Substitutions in a minibinder against an IclR family regulator

The target is an IclR family transcriptional regulator domain-containing protein from Pseudomonadaceae.

Target sequence: TVSLPCRDRLSMIHVDSSRPPEVASLRMEPGLRLPLATSAAGRAYLAATPKIERDHLLREVAKKVGDEWPALEKSLEDSFREYEAFGFCLSLGEWDRNVNGAGVPLRLADGSIMALTCGAPSFQLSSEKLESSLAHQLVMLARDLESLGV

Starting binder sequence: HRRRRRRRERIVEIILERIREFVARLSGSDGDDEVFVFVQIHFFDGDRVHLAGVLRFRLDRRRRQ

Predicted starting complex, target first:
Amino acid sequence: TVSLPCRDRLSMIHVDSSRPPEVASLRMEPGLRLPLATSAAGRAYLAATPKIERDHLLREVAKKVGDEWPALEKSLEDSFREYEAFGFCLSLGEWDRNVNGAGVPLRLADGSIMALTCGAPSFQLSSEKLESSLAHQLVMLARDLESLGV
Amino acid sequence: HRRRRRRRERIVEIILERIREFVARLSGSDGDDEVFVFVQIHFFDGDRVHLAGVLRFRLDRRRRQ
Repeated sequence: TVSLPCRDRLSMIHVDSSRPPEVASLRMEPGLRLPLATSAAGRAYLAATPKIERDHLLREVAKKVGDEWPALEKSLEDSFREYEAFGFCLSLGEWDRNVNGAGVPLRLADGSIMALTCGAPSFQLSSEKLESSLAHQLVMLARDLESLGV
Repeated sequence: HRRRRRRRERIVEIILERIREFVARLSGSDGDDEVFVFVQIHFFDGDRVHLAGVLRFRLDRRRRQ
């Protein structure tokens, strides 16, 4: 479609659950930006970032959002508690009202950080189902990948 | 530049292969008949985020185990 880039990419990669998933072509698509503080990917990155650097990044976010910072800060604190307890960060309609998602950081052997996220339209994927099963499975995937030494 | 790009591409290929296995496990779990789920891979390069790959799949209730 000609809508948001994320939706276009989801439409370009279609996988039937009754068949092996088709591998997406390896493409770096520069210029696609996600909000650092409200997306599952951004939250996963912040959770994996050392506290000093994370605090610096969050000060910059606070400057940009102004009066909305207290509410956002509370949501981020909740996400970081989830990360400490379970290994994932949630974004429930906070990036896109119609999307529920979870994110897990993946620290590569060279010290760089990737994020793995999973999600679905919020009318199809409740927060309870995401929290009870899918997000935990994403954590296991990230741990498996880290154990391979990627 | 070229060496780093090849390494990142190899890493993404490994991750996509594991995501394929992950999706197979999801196909055997409880859920709605037709739920479109996506899995995304993001690189962070300083303050920039790059989407490296997306898999979208449909969970089919009739094939749950």

All structures and binding changes here are computed predictions, and none has been observed in an experiment.

Round 1 makes the substitution F38W in the binder's first strand, where Phe38 rests against the target's Val99, Gly119 and Ala120. Is weaker binding expected than with the starting design? No, comparable binding is expected, so the starting design remains the current lead. Tryptophan keeps those contacts and the backbone hydrogen bond to the target's Gly119, and also reaches its Leu10 and Pro121. The site seems to accept a larger ring without rewarding it.

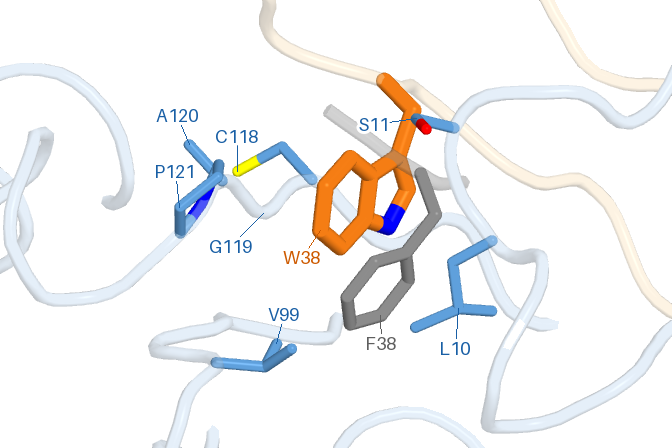
F38W near the target's Leu10, Val99, Gly119 and Pro121, with the old side chain gray, the new one orange and target residues blue. Only one of the repeated predictions is pictured each time, with dashes for its possible hydrogen bonds; only those that persist from model to model count as bonds in the text.

Round 2 introduces L55E in the second strand, where the binder's Leu55 only grazes the target's Ile13 and Val15. What happens to binding? It is predicted to increase, and this variant becomes the current lead. Glu55 has no lasting contact with the target. The binder repositions, bringing its Ile19 onto the target's Leu116 while losing contacts elsewhere, including the salt bridge from its Arg7 to the target's Asp110. The benefit may be indirect, as the contacts do not explain it.

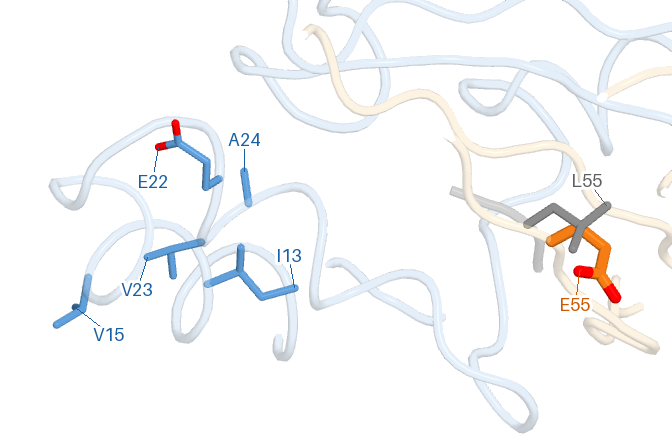
L55E with the target's Ile13, Val15 and Val23.

Round 3 pairs R4Q with F36Y. The binder's helical Arg4 has no stable partner, and its first-strand Phe36 brushes the target's Gly119 to Pro121 and Gln124. Does the pair make the binder stickier? No, it is predicted to be about equally sticky, and neither is kept. Gln4 stays free, while Tyr36 lies against the target's Arg19 and forms a backbone hydrogen bond to its Gln124, apparently adding little.

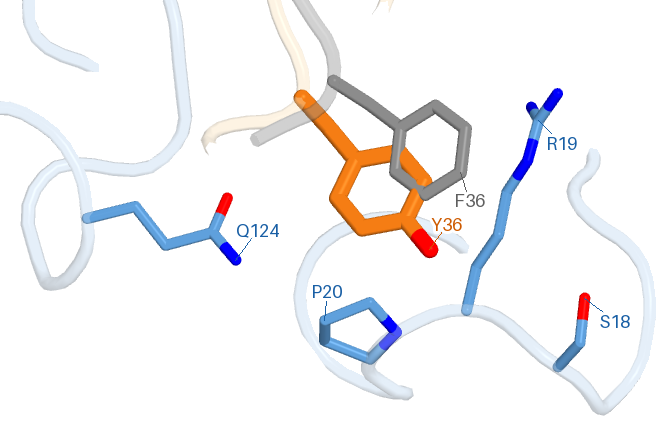
F36Y with the target's Arg19, Pro20 and Gln124.

Round 4 tests R63K in the binder's tail, where Arg63 lightly touches the target's Lys129. True or false: this favors binding relative to the current lead. False; predicted binding is essentially unaffected, and the lead stands. Lysine keeps the same faint contact and positive charge, which probably explains the similarity.

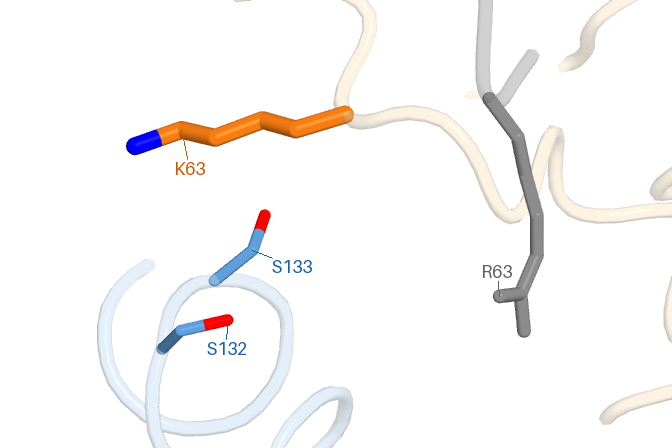
R63K near the target's Ser132 and Ser133, with the old binder overlaid on the new pose.

Round 5 combines R4Q and R7P near the start of the binder's helix. Arg4 is unpartnered, and Arg7 just reaches the target's Ala109. Is this variant expected to bind less well than the current lead? No, similar binding is predicted, and it is set aside. Neither new residue holds on to the target. Proline tends to disrupt helices, but this end may contribute too little for that to matter.

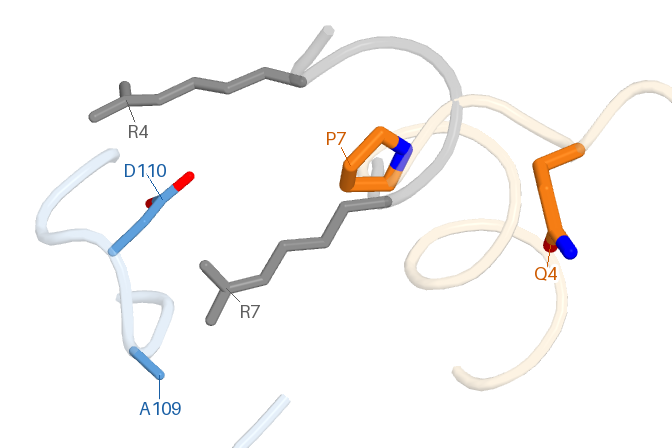
R7P and R4Q, with the target's Ala109 and Asp110.

Round 6 brings in L51I and R61Y. The binder's second-strand Leu51 skims the target's Met28, Glu29 and Leu32, and its tail residue Arg61 skims the target's Gln124. How does binding respond? It stays put in the prediction, and the current lead is retained. Ile51 now grazes the target's Met12, and Tyr61 lies against its Lys129. These look like exchanges of one marginal contact for another.

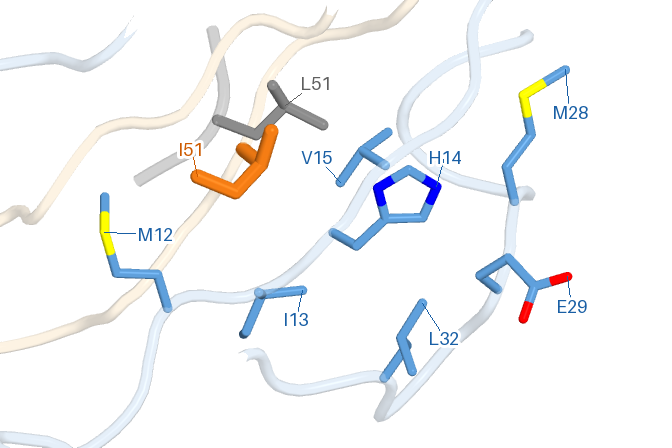
L51I with the target's Met12, Met28, Glu29 and Leu32.

Round 7 makes V39S and H42M in the first strand. The binder's Val39 lightly contacts the target's Thr117, Cys118 and Leu138, while His42 sits against the target's Leu34 and Ala41 and pairs its backbone with Ala115. Is the result stickier? No, it is predicted to be less sticky, and both are dropped.

Met42 preserves the histidine's contacts, but Ser39 no longer reaches the target's Leu138. The binder's Ile19 also comes off the target's Leu116, and its Phe44 off Met114 and Ala115. A small polar serine, less suited to strands than valine, could loosen this hydrophobic region, though neither substitution can be blamed alone.

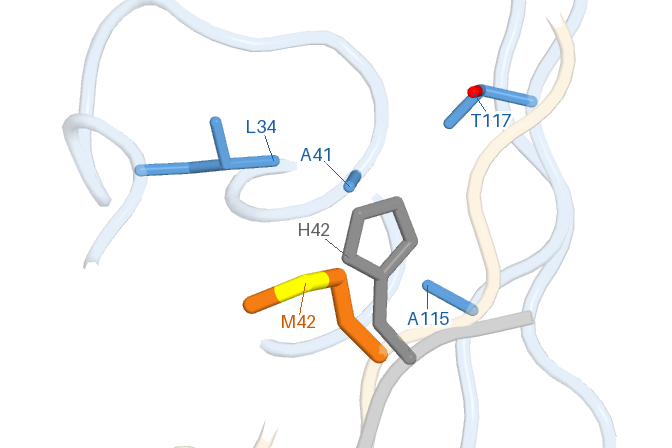
H42M with the target's Leu34, Ala41, Ala115 and Thr117.

Round 8 takes R4Q by itself, replacing a binder arginine that makes no sustained contact. True or false: binding benefits. False; the prediction is about level, so Arg4 stays. Glutamine finds no partner either, suggesting that the charge here matters little.

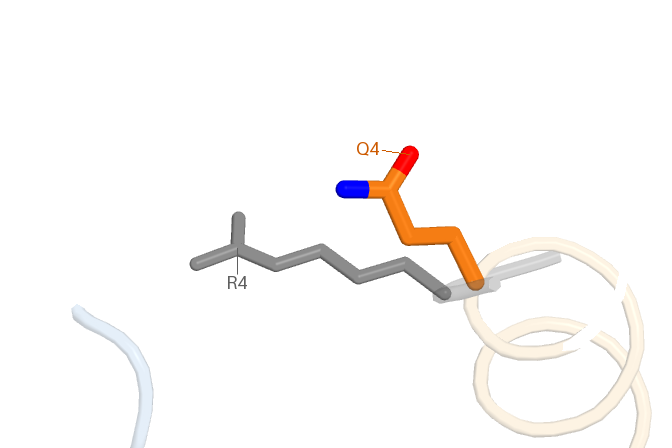
R4Q with the old binder overlaid on the new pose and no target residue near enough to draw.

Round 9 tries F38Y. In the current lead, Phe38 lies on the target's Val99 and Gly119, with a backbone bond to the latter. Is weaker binding predicted for this variant? No, comparable binding is predicted, and Phe38 remains. Tyrosine keeps these interactions and extends to the target's Leu26, Met28, Cys118 and Ala120. As with tryptophan, an aromatic ring and intact backbone pairing seem to suffice.

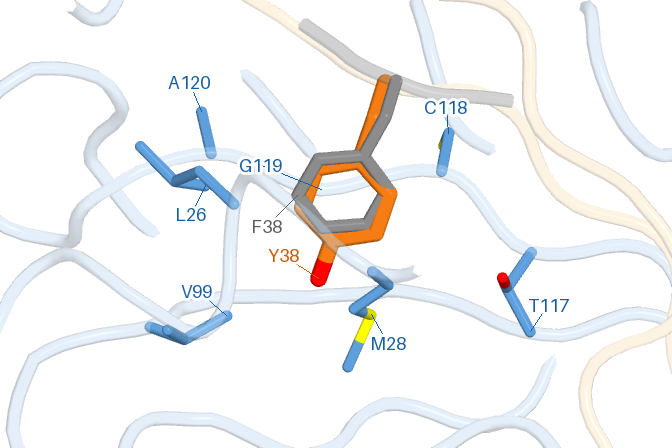
F38Y with the target's Leu26, Met28, Val99 and Gly119.

Round 10 introduces L51M, where the binder's leucine has only glancing contact with the target's Met28, Glu29 and Leu32. What becomes of binding? Modelled binding holds steady, and methionine is not adopted. The flexible Met51 settles against the target's Met28 and Glu29 and makes backbone bonds with its Gly31 and Leu32. Why this brings no gain is unclear.

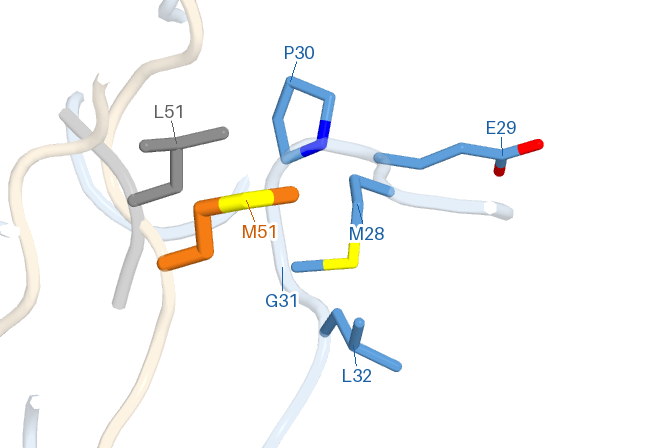
L51M beside the target's stretch from Met28 to Leu32.

Round 11 combines Q40H and V49I, one in each strand. The binder's Gln40 contacts the target's Met28 and hydrogen bonds to Thr117 through both backbone and side chain. Its Val49 rests on the target's Leu34 and pairs with that residue's backbone. Do these make a stickier binder? No, predicted stickiness is about the same, so the current lead continues.

His40 keeps the backbone bond and the Met28 contact, loses the side-chain bond and adds the target's His14. Ile49 moves to the target's Ile13. Gains and losses may roughly cancel.

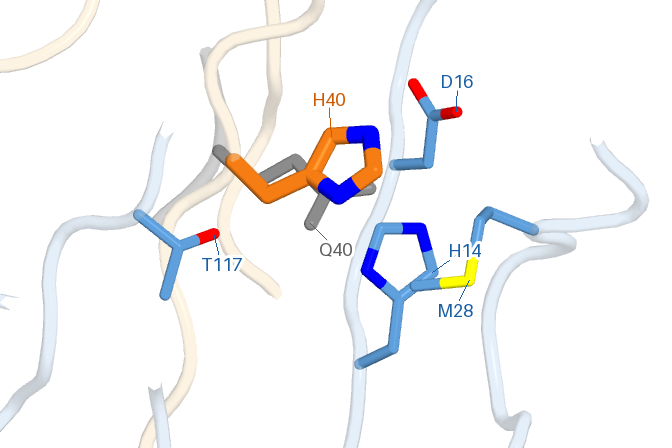
Q40H with the target's His14, Met28 and Thr117.

Round 12 joins R4K to F38Y. The binder's Arg4 is free of the target, and its Phe38 sits on the target's Val99 and Gly119. True or false: the combination favors binding. False; computed binding hardly changes, and neither is carried forward. Lys4 is also free. Tyr38 now leans on the target's Met28 but retains the backbone bond to Gly119, which appears more consistent than the ring's placement.

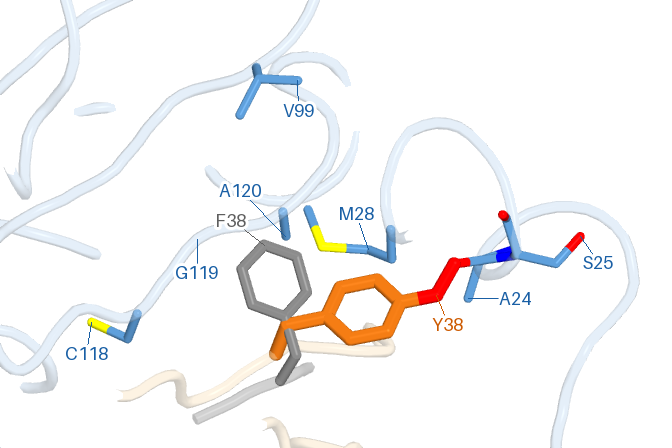
F38Y with the target's Met28, Val99 and Gly119.

Round 13 places H50P and V54D in the second strand, where the binder's His50 lies against the target's Arg33 and its Val54 grazes the target's Met28. Should predicted binding fall below that of the current lead? No, it is expected to be similar, and the lead is unchanged. Both new residues lack steady contacts, while the binder's helix gains the target's Met114, Val15 and Ser17 and loses Leu106. Proline and aspartate suit strands poorly, so this strand may be contributing little in this lead.

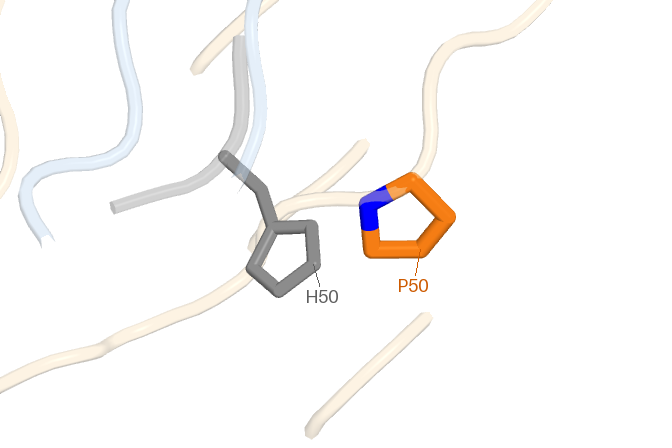
H50P with the old binder overlaid on the new pose and no target residue within drawing range.

Round 14 makes I14V in the binder's helix, where Ile14 brushes the target's Val150. What happens to binding? It is predicted to stay put, and Ile14 is kept. Valine brushes the same residue, so the missing carbon probably buried little surface.

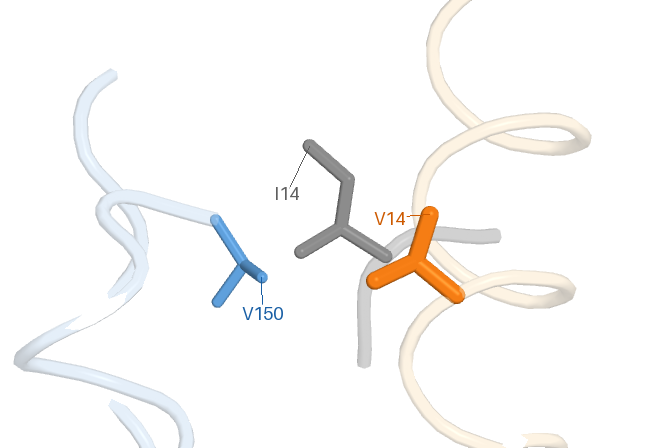
I14V beside the target's Val150.

Round 15 tests R8Q, at a binder helix position that just touches the target's Met114. Is this version stickier? No, it is modelled as about equally sticky and is not taken further. Gln8 gives up that faint contact, which presumably was worth little.

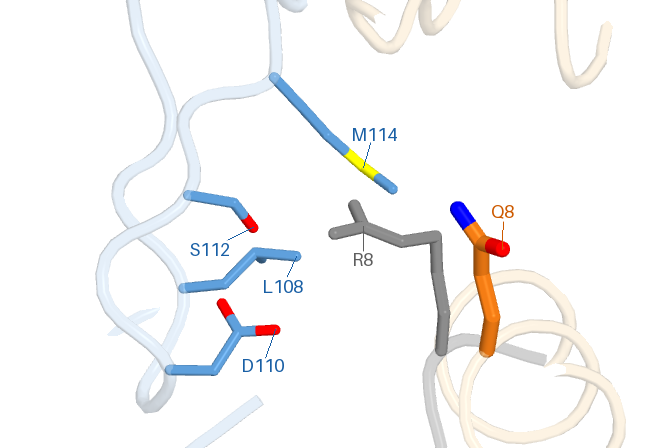
R8Q with the target's Leu108, Asp110 and Met114.

Round 16 pairs F44L with R48Y. The binder's first-strand Phe44 nestles among the target's Leu36, Ala41, Tyr45 and Ile113 to Ala115, and its second-strand Arg48 lies near the like-charged target Arg33. True or false: the pair helps binding. False; no clear change is predicted, and the current lead holds.

Leu44 keeps only the target's Tyr45, while Tyr48 lies against its Arg33 and the binder's Val49 gains the target's Ala41 and Gly42. Relief of charge repulsion and new packing may offset the lost ring, but the effects cannot be separated.

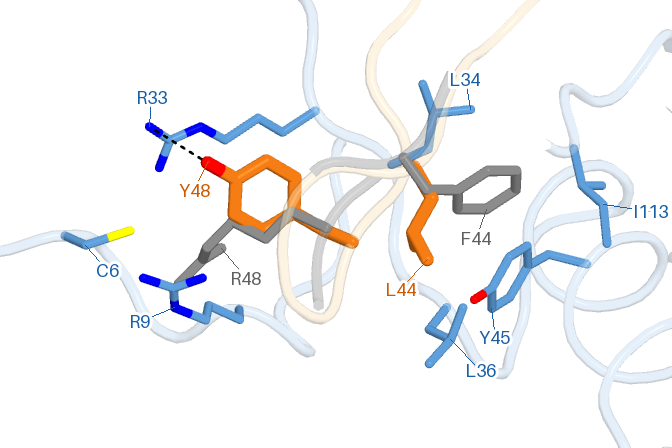
F44L and R48Y with the target's Arg33, Leu36, Tyr45 and Ile113.

Round 17 introduces A52V in the second strand, where the binder's alanine has no persistent target contact. Is weaker binding expected than with the current lead? No, far stronger binding is predicted, and this becomes the current lead.

Val52 has no steady contact either, but the binder shifts. Its Ile15 regains the target's Met114, its Phe43 meets Ser112, and its Phe44 restores a backbone bond with Ile113. The binder's Arg48 also leaves the target's Arg33. Valine's branched side chain favors strands, so it may steady the binder's sheet in a better-fitting arrangement.

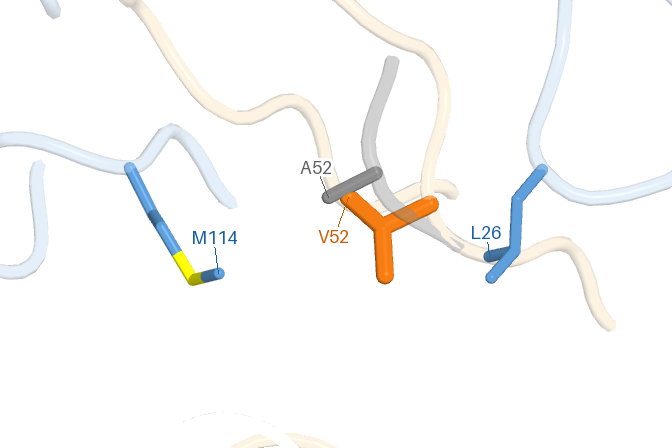
A52V with the target's Leu26 and Met114.

Round 18 brings V54I and E55F into the second strand. The binder's Val54 now rests on the target's Val23, and Glu55 is unpartnered. How does binding change? It is predicted to increase, and both are kept.

Ile54 lies against the target's Met12 and pairs its backbone with Ile13, which Phe55 also packs against. The binder's Phe44 gains the target's Leu4, although its Ile41 loses Met114 and its Arg48 nears the target's Arg7. Hydrophobic residues plausibly suit this strand once it aligns with the target's, which the earlier Leu55 scarcely touched. Neither substitution can be credited alone.

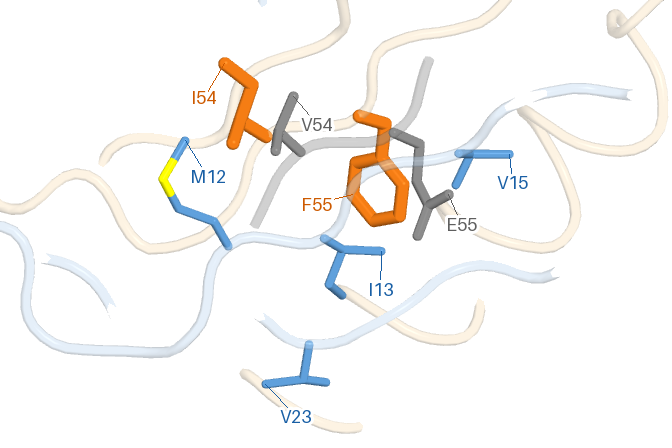
V54I and E55F with the target's Met12, Ile13, Val15 and Val23.

This variant is the best overall, with a confidently modelled interface and far better predicted binding than the start. It carries Val52, Ile54 and Phe55, the last replacing the interim glutamate.

Final binder sequence: HRRRRRRRERIVEIILERIREFVARLSGSDGDDEVFVFVQIHFFDGDRVHLVGIFRFRLDRRRRQ

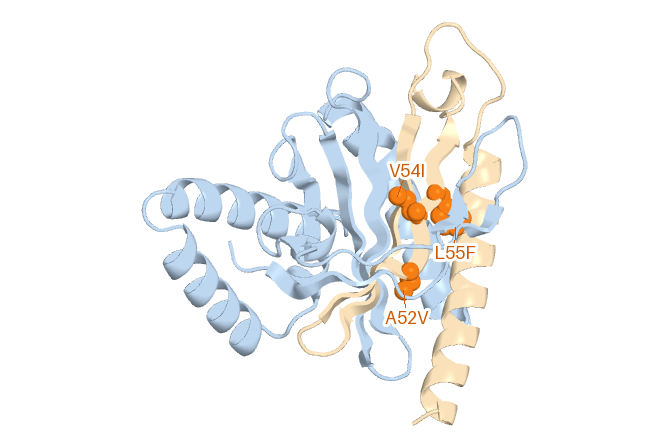
The final complex, with the target pale blue, the binder pale orange and side chains that differ from the start as orange spheres.

The predictions favor a binder that pairs with the target's strands along two edges. Binder positions 38, 40, 42 and 44 form backbone bonds with the target's Gly119, Thr117, Ala115 and Ile113, and positions 49, 51, 54 and 56 pair along its Pro5 to Val15 stretch. Position 38 accepts phenylalanine, tyrosine or tryptophan, while hydrophobic residues at 39, 41, 43 and 44 supply packing. The gains come from the second strand, ending with valine at 52 and the isoleucine and phenylalanine pair at 54 and 55.

On the binder's helix, nonpolar Ile11, Ile15 and Phe22 cover a patch including the target's Leu106, Met114, Leu138, Leu141, Leu145 and Val150. The binder's Arg58 adds a salt bridge to the target's Asp16, while the substitutions tried at 4, 7, 8, 14, 61 and 63 make little predicted difference.

The predictions disfavor combining serine at 39 with methionine at 42. The binder's Arg5 and Arg48 remain near the target's Arg9 and Arg7, repulsions that may be worth avoiding. Since the pose moves with every substitution, extra contacts at one residue are a poor guide, and the fit of the whole sheet appears to count for more.